Researcher: The target is coenzyme PQQ synthesis protein D (PqqD) from Eubacteriales: MAKKKSENYLDFIPVINPKNDWSEGEDGIVTIHMVHRGFYATIAQKVFHTPRVSHIKLDEYGSFLWKRINGERTVGQLAQQLKEQFGDQAEPLYDRLVKYMQILRNNEFILFRGKDKVKE

The starting antibody Fv, numbered sequentially along each chain, is: VH: QVQLVQSGAEVKKPGSSVKVSCKASGGDFDKYRVSWVRQAPGQGLEWMGWISFLFGRTNYAQKFQGRVIITADESSNTAYMELNSLKSEDTAVYYCAKGDDDDSLSVITDSVPPLGIWGQGTMVTVSS VL: DIVLTQTPLSLPVSLGDQASISCRSSQSLLDSNGKNTLHWYLQKPGQSPKLLIYKASDRASGVPDRFSGSGSGTDFTLKISRVEAEDLGVYFCSQSLNSSTLTFGAGTKLELK

Here is the predicted structure of the unmutated complex.
């Protein structure tokens, strides 16, 4: 798949999506409390008593990034902080961070300011 | 579809090092976590560590901490396991393995999927 | 470390027998989502291990329905309803509760009487 780069992704500003709560453990690891929504999730919760929340425990790199997403830092600024914290272990940094941010956005864990509609 | 092909058997002397390769074909390698597992002759399976290709993050079993180095070369879709200061008890078949799951969420979490895809194994013999 | 204890270590059978293999964990393998992080592998002679059952009871792709897994928490069982020749080999249970340690049971050798 050709990489789409009509805009500089490094200038995008991520924001934590408020629809999901999250917590931080004593080890600094972030857990996202992903809320299952929609017709089938609602039926499963009412009929089968299944959990409506899944716990998504991020890894060390993801936890570091998550805690630094404040709605003001760009992806490029986050990349720089990741490099300063983890050094060469984060290379090739920019392509990998863009992929990471896309995964977070596709799962609705983050939104991009001015690109996505933020719900309160 | 994803296949893991490992480098050939090696005979090594005590005190030396070995570096085993594991090349993946098919799929996007930077979405994978690759584990290394060894099996001494007639013995059970022993996990050595894993690497996550997304950021090159590694985790090593305590027994091998300080002796094992797991790396990846994304351009060649190849993971490597290097074991240093070899002893006779390091004689084993070394496997690389990964999960079946191509779920992109799994590559950002602190979990290891069940190992559905295994390399063919690499026999490393350490003898004087 | 989480210790997995398999019993029996050797299980002689005749073809067509039912076989049952136990795996006991030193601590609960339920994750925060209520899923058991216990898996079963078969290693046939001269071959790499092959995933049979994951998350205690889910069959991997291509695994016949004569294989079934059960149990929760600390006690798990793999059953083979009718043993066939291609089922012979060593069965390992494995746990993946957290990413910093993975462990395997010692194995159960399923062999002909």
């Amino acid at each position: 798949m050709a990489k789409k780069k009509s805009e500089n992704y490094l200038d995008f500003i991520p924001v934590i999506n408020p629809k999901n709560d999250w917590s931080e453990g004593e080890d600094g690891i972030v857990t996202i409390h992903m809320v299952h929504r929609g017709f089938y999730a609602t039926i499963a919760q009412k009929v089968f008593h299944t959990p409506r929340v899944s716990h998504i425990k991020l890894d060390e790199y993801g936890s570091f990034l998550w805690k630094r997403i404040n709605g003001e830092r760009t992806v490029g600024q986050l990349a720089q902080q990741l490099k300063e914290q983890f050094g060469d272990q984060a290379e090739p940094l920019y392509d990998r961070l863009v992929k990471y941010m896309q995964i977070l956005r596709n799962n609705e864990f983050i939104l991009f300011r001015g690109k996505d509609k933020v719900k309160e | 579809q994803v296949q893991l092909v490992q480098s050939g058997a090696e005979v090594k002397k005590p005190g030396s090092s070995v570096k085993v390769s594991c090349k993946a074909s098919g799929g996007d390698f930077d979405k994978y976590r690759v584990s290394w597992v060894r099996q001494a002759p007639g013995q059970g399976l022993e996990w050595m560590g894993w690497i996550s290709f997304l950021f090159g993050r590694t985790n090593y079993a305590q027994k091998f901490q300080g002796r094992v180095i797991i790396t990846a070369d994304e351009s060649s879709n190849t993971a490597y396991m290097e074991l240093n200061s070899l002893k006779s008890e390091d004689t084993a078949v070394y496997y690389c393995a990964k999960g079946d799951d191509d779920d992109s969420l799994s590559v950002i979490t602190d979990s290891v999927p069940p190992l559905g895809i295994w390399g063919q194994g690499t026999m490393v013999t350490v003898s004087s | 470390d989480i210790v997995l204890t398999q019993t029996p270590l050797s299980l002689p059978v005749s073809l067509g027998d039912q076989a049952s293999i136990s795996c006991r964990s030193s601590q609960s393998l339920l994750d925060s989502n209520g899923k058991n992080t216990l898996h079963w592998y078969l290693q046939k002679p001269g071959q790499s291990p092959k995933l049979l059952i994951y998350k205690a009871s889910d069959r991997a792709s291509g695994v016949p329905d004569r294989f079934s897994g059960s149990g929760s928490g600390t006690d798990f069982t793999l059953k083979i309803s009718r043993v066939e020749a291609e089922d012979l080999g060593v069965y390992f249970c494995s746990q993946s509760l957290n990413s910093s340690t993975l462990t395997f049971g010692a194995g159960t050798k399923l062999e002909l009487k």

Modeller: Every structure and binding outcome here is computed rather than measured.

Researcher: Any binding penalty from heavy V107P?

Modeller: Yes, a large predicted penalty. In the parent, this CDR-H3 valine only grazes target D59 and I103. With proline, no reliable pose emerges, so contacts cannot explain the result. Proline restricts the backbone and removes its amide hydrogen, which may distort the loop.

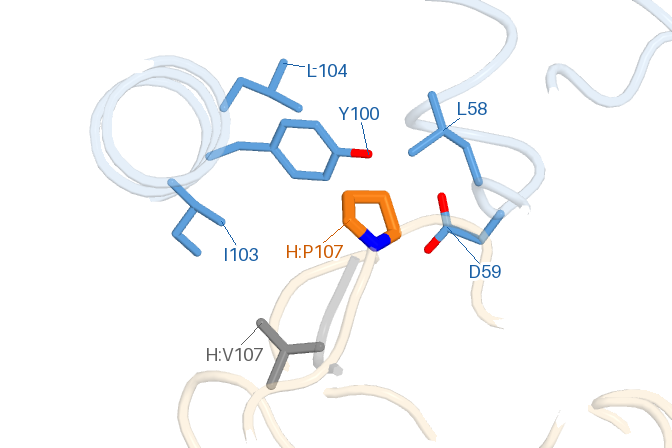
Heavy V107P is overlaid on the parent's pose, with the old side chain gray, the new one orange and target residues, including D59 and I103, blue. Throughout, dashed lines are the polar contacts of just the one model drawn; the description keeps to bonds found in a majority of the models.

Researcher: Gain, loss or no change from heavy K31Y?

Modeller: Essentially no predicted change, so the parent stays. The CDR-H1 lysine has no steady partner, whereas tyrosine rests against target K99. Heavy F55 also reaches target L93, but heavy E74 loses its salt bridge to K99, perhaps cancelling the benefit.

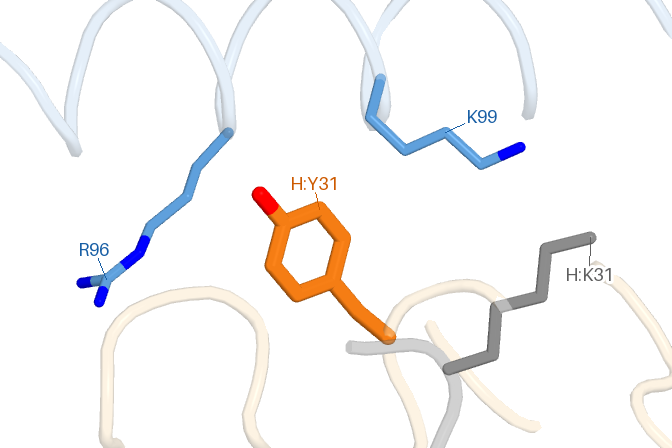
Heavy K31Y is shown with target R96 and K99.

Researcher: Rate heavy T109V as positive, negative, or null for affinity.

Modeller: Null, by prediction, and it is not kept. Either CDR-H3 side chain just brushes target I56 through D59. Heavy L54 and F55 gain packing on target R96 and L93, respectively, while heavy R57 loses its salt bridge to target E60.

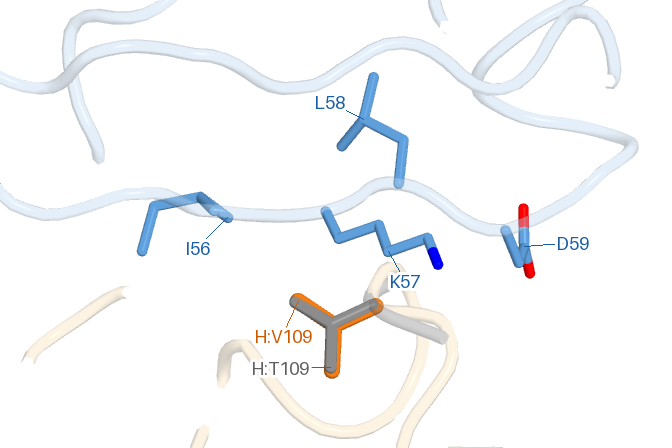
Heavy T109V is shown beside target I56 through D59.

Researcher: Any binding penalty from heavy K31Y+I108L+D110A?

Modeller: None; it's a predicted bonus, and this becomes the parent. Heavy Y31 lies against target K99 and I103. Leucine at heavy 108 loses the backbone hydrogen bond to target D59 but extends its packing from Y100 and I103 to L104 and F109. Heavy A110 keeps the backbone bond to target K57 while removing a negative charge beside D59. Better hydrophobic coverage and less repulsion are plausible reasons, though this step isolates neither.

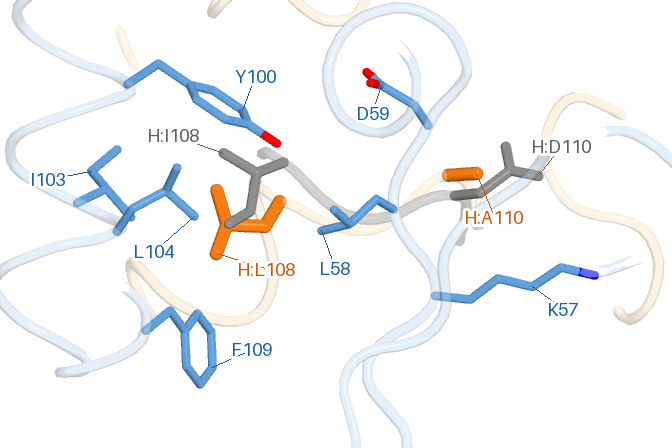
Heavy I108L+D110A is shown with target K57, D59, Y100, I103, L104 and F109.

Researcher: Gain, loss or no change from heavy S52D+S104P?

Modeller: A predicted gain, and both are carried forward. Heavy 52, in CDR-H2, has no steady target contact before or after. In CDR-H3, serine 104 only skims target I103 and N107, while proline packs against them and F109, and its backbone hydrogen-bonds to Y100.

The pose shifts too. Heavy R33 and R57 form salt bridges with target D59, R57 leaving target E60. Heavy L108 now sits against target Y61, G62 and Y100 and regains its backbone bond to D59. Proline may favor this loop shape, but neither mutation is tested alone.

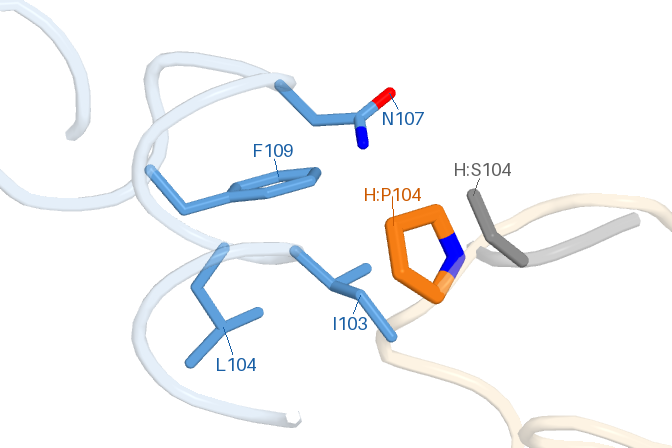
Heavy S104P is shown with target I103, L104, N107 and F109.

Researcher: Is heavy L108I+T109S+A110D positive, negative, or null for affinity?

Modeller: Strongly negative in the prediction. Heavy 108 leaves target Y61 and G62 for I56, L58, I103 and F109, losing its backbone bond to D59. Heavy S109 remains peripheral, and heavy D110 puts an acid against target D59. In the shifted pose, heavy D52 also nears D59, and heavy P104 loses its bond to target Y100. Both shape and charge could contribute.

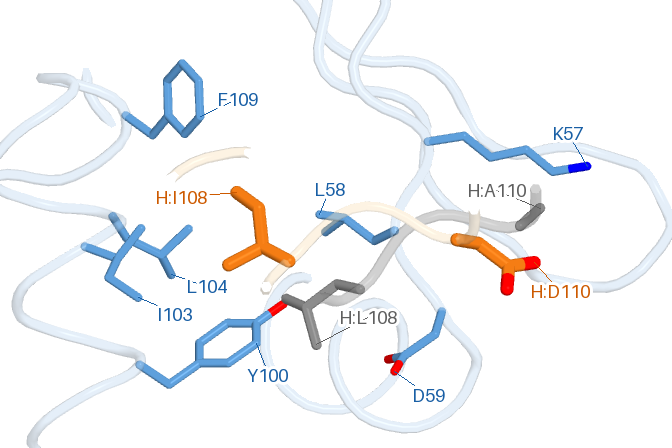
Heavy L108I+A110D is shown with target K57, L58, D59, Y100 and I103.

Researcher: Any binding penalty from heavy T109V on this parent?

Modeller: Yes, a large one is predicted. Valine, like threonine, hardly touches the target, but the pose moves and heavy P104 loses its hold on target Y100, N107 and F109. The swap was neutral in the starting design, so the threonine hydroxyl may support the newer loop arrangement specifically.

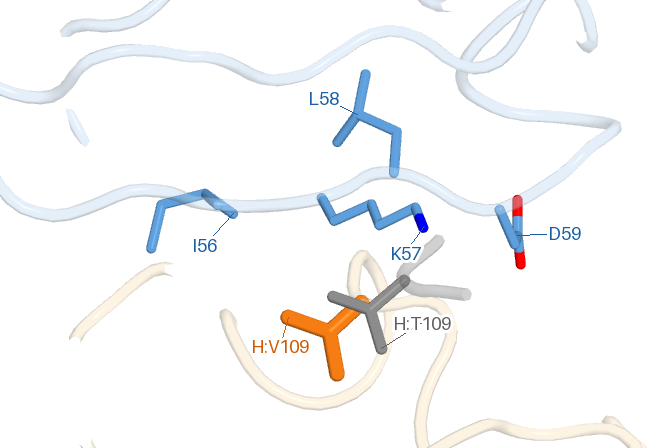
Heavy T109V appears alongside target I56 through D59.

Researcher: Gain, loss or no change from heavy V107P on this parent?

Modeller: A large predicted loss. Valine rests on target Y100, whereas proline meets I103 in a shifted pose. Heavy P104 gives up target Y100, I103 and N107. A rigid ring that the loop accommodates at heavy 104 seems to impose an unsuitable shape at 107.

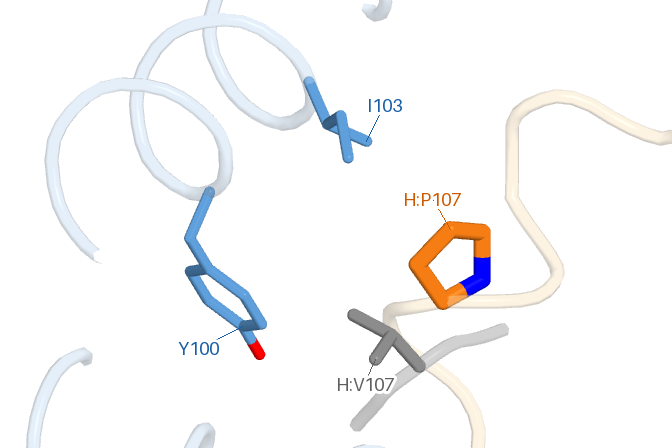
Heavy V107P is shown with target Y100 and I103.

Researcher: Rate heavy R57F+L108N as positive, negative, or null for affinity.

Modeller: Strongly negative, by prediction, with no dependable pose. In the parent, heavy R57 in CDR-H2 pairs with target D59 and leans on Y61, while heavy L108 covers target Y61, G62 and Y100. Phenylalanine cannot make the salt bridge, and asparagine is a polar substitute for a hydrophobic contact. Either could be responsible.

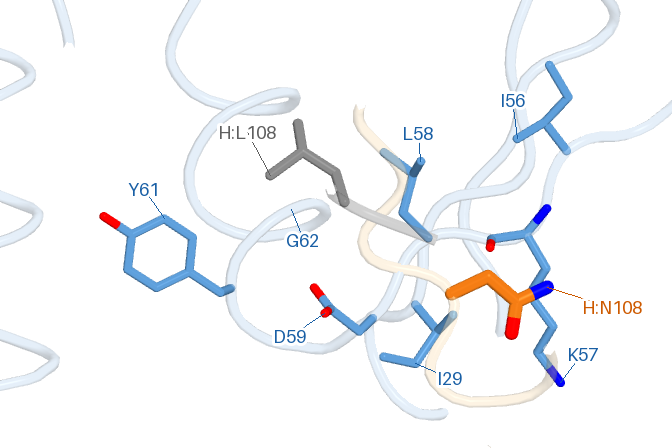
Heavy L108N is overlaid on the parent's pose near target D59, Y61 and G62.

Researcher: Any binding penalty from heavy F55H+D103Y+P104R?

Modeller: Yes, a large computed penalty, and the binder cannot be placed reliably. The parent's heavy F55, in CDR-H2, nestles among target Y61, L93, L97 and Y100, where histidine would be more polar. Heavy D103 only grazes target M34, I56 and F109, and tyrosine adds bulk there. Arginine replaces the compact heavy P104 with a long, charged chain beside target I103 and F109. The effects cannot be separated.

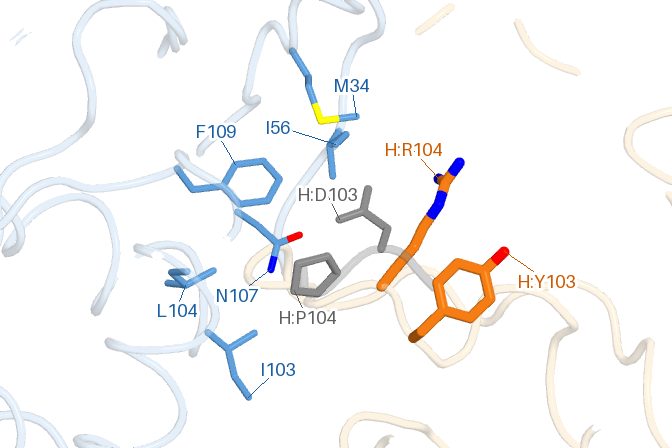
Heavy D103Y+P104R is overlaid on the parent's pose near target M34, I56, I103, N107 and F109.

Researcher: Gain, loss or no change from heavy L108I alone?

Modeller: A large predicted loss. Isoleucine keeps the backbone bond to target D59 and the packing on Y100, but trades Y61 and G62 for L58, I103 and F109. The pose shifts, and heavy P104 loses target Y100, N107 and F109. Isoleucine is the same size as leucine but branches nearer the backbone, so shape probably matters more here than hydrophobicity alone.

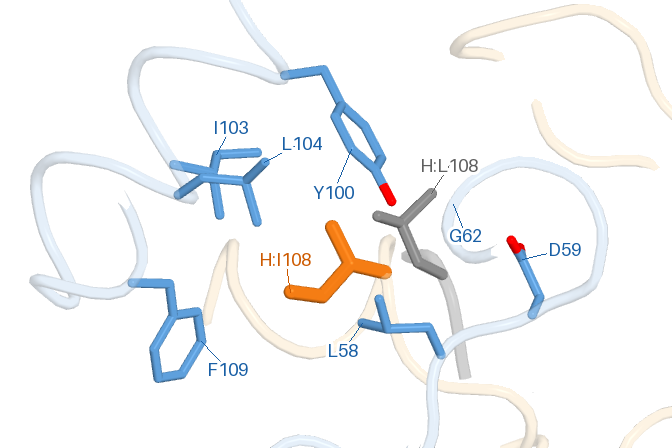
Heavy L108I is shown with target L58, D59, G62, Y100, I103 and F109.

Researcher: Is heavy T109N positive, negative, or null for affinity?

Modeller: Negative by a wide predicted margin. Threonine's light touch along target I56 through D59 shrinks to K57. As the pose moves, heavy F55 loses target L97, and heavy P104 loses target Y100 and N107. Asparagine offers polarity and valine offers branching, but this parent appears to need threonine's combination.

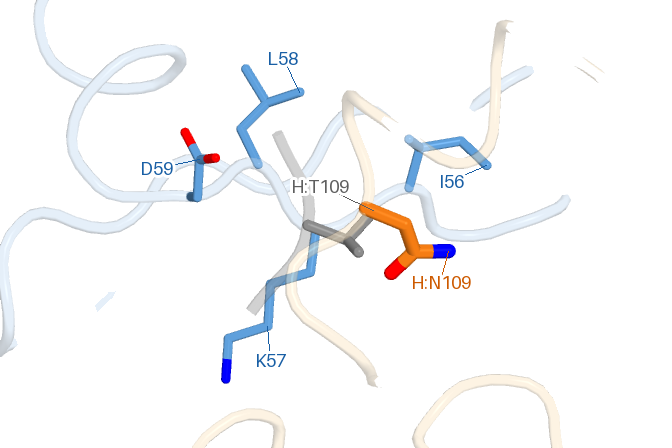
Heavy T109N is shown beside target I56 through D59.

Researcher: Any binding penalty from heavy F53V?

Modeller: Yes, a large modelled penalty. This CDR-H2 phenylalanine has no steady target contact in the parent, and valine merely brushes target R96. Yet the pose shifts, heavy D52 approaches the like-charged target D59, and heavy P104 loses target Y100, N107 and F109. The ring may brace the binder's own loops.

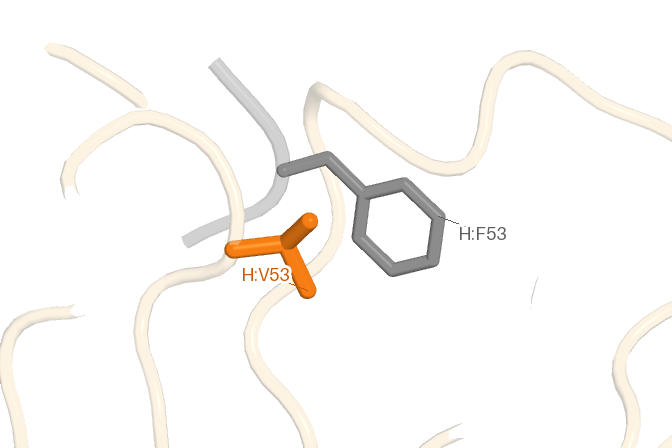
Heavy F53V is shown, with no target residue near enough to draw.

Researcher: Gain, loss or no change from light T37Y?

Modeller: A predicted gain, making this the new parent. Neither residue at this CDR-L1 position touches the target steadily, so the contacts do not explain it. Tyrosine might support neighboring loops, but that is conjecture.

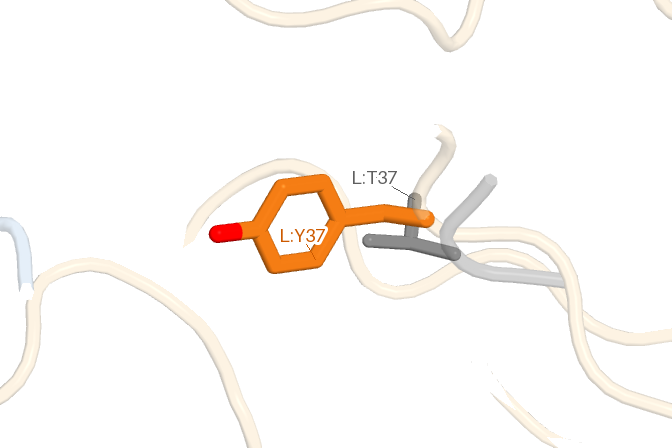
Light T37Y is shown, with no target residue within drawing range.

Researcher: With light Y37 present, rate heavy T109V as positive, negative, or null for affinity.

Modeller: Strongly negative, the prediction says, so threonine stays. Valine still skims target I56, K57 and D59 but no longer L58, and heavy L105 loses its packing on target I32. Such small changes hardly account for the penalty, though a structural role for the hydroxyl remains plausible.

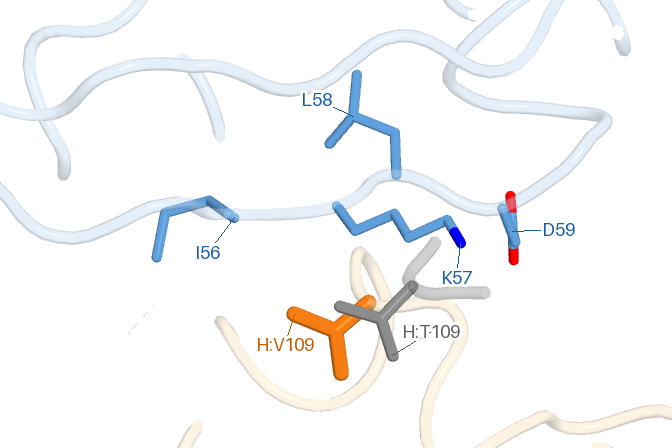
Heavy T109V is drawn with target I56 through D59.

Researcher: Any binding penalty from heavy V107P on this parent?

Modeller: Yes, a large predicted one. Packing again moves from target Y100 to I103, and the pose shifts. Heavy D30 loses its packing on target K99, while heavy F55 loses target L93 and its backbone bond to R96. Proline fares badly here in every parent tried, suggesting a backbone constraint.

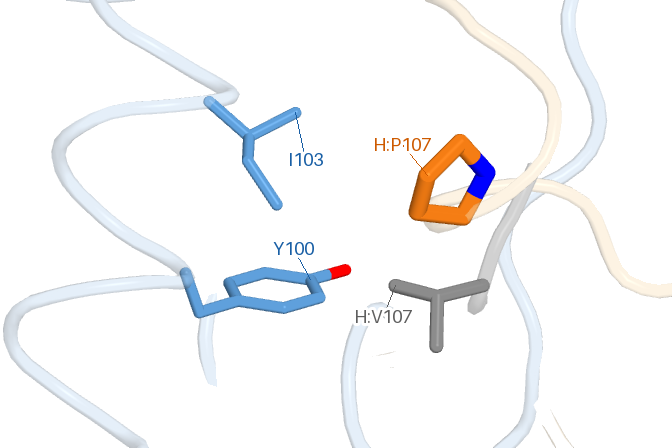
Heavy V107P is drawn beside target Y100 and I103.

Researcher: Which design comes out best overall?

Modeller: The one carrying heavy K31Y+S52D+S104P+I108L+D110A and light T37Y. It has a confidently modelled interface and is predicted to bind far better than the start. Its sequence is: VH: QVQLVQSGAEVKKPGSSVKVSCKASGGDFDYYRVSWVRQAPGQGLEWMGWIDFLFGRTNYAQKFQGRVIITADESSNTAYMELNSLKSEDTAVYYCAKGDDDDPLSVLTASVPPLGIWGQGTMVTVSS VL: DIVLTQTPLSLPVSLGDQASISCRSSQSLLDSNGKNYLHWYLQKPGQSPKLLIYKASDRASGVPDRFSGSGSGTDFTLKISRVEAEDLGVYFCSQSLNSSTLTFGAGTKLELK

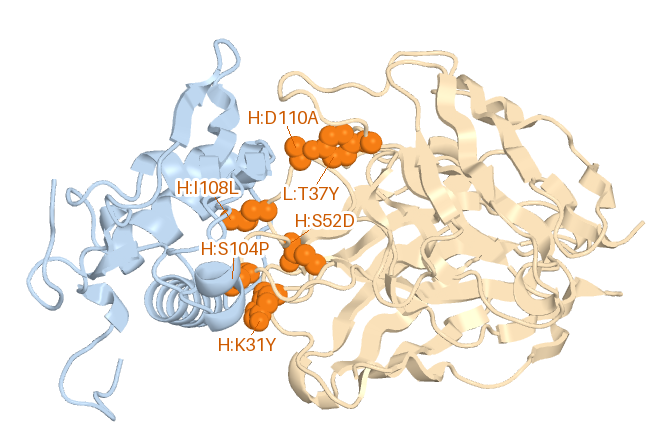
The whole final complex shows the target in pale blue, the binder in pale orange and the mutated side chains as orange spheres.

Researcher: What does this target want from a binder?

Modeller: The predictions favor hydrophobic packing around target Y100, supplied by heavy L54, F55, V107 and L108, with F55 also reaching target Y61, L93 and L97. Heavy Y31 and P104 cover target I103, and heavy L105 meets target I32, I56 and F109. Backbone bonds tie heavy L108 and the small, neutral A110 to target D59 and K57. Complementary charges complete the site: heavy R33 and R57 face target D59, while heavy D30 and E74 pair with target K99 and R96.

They also favor residues with little or no target contact: threonine at heavy 109 and aromatics at heavy 53 and light 37. In the final pose, they argue against proline at heavy 107, isoleucine at 108, valine or asparagine at 109, and valine at 53. Polar replacements at heavy 55, 104 or 108, an acid at 110 and the loss of heavy R57 also look unfavorable, though that evidence comes only from combined mutations.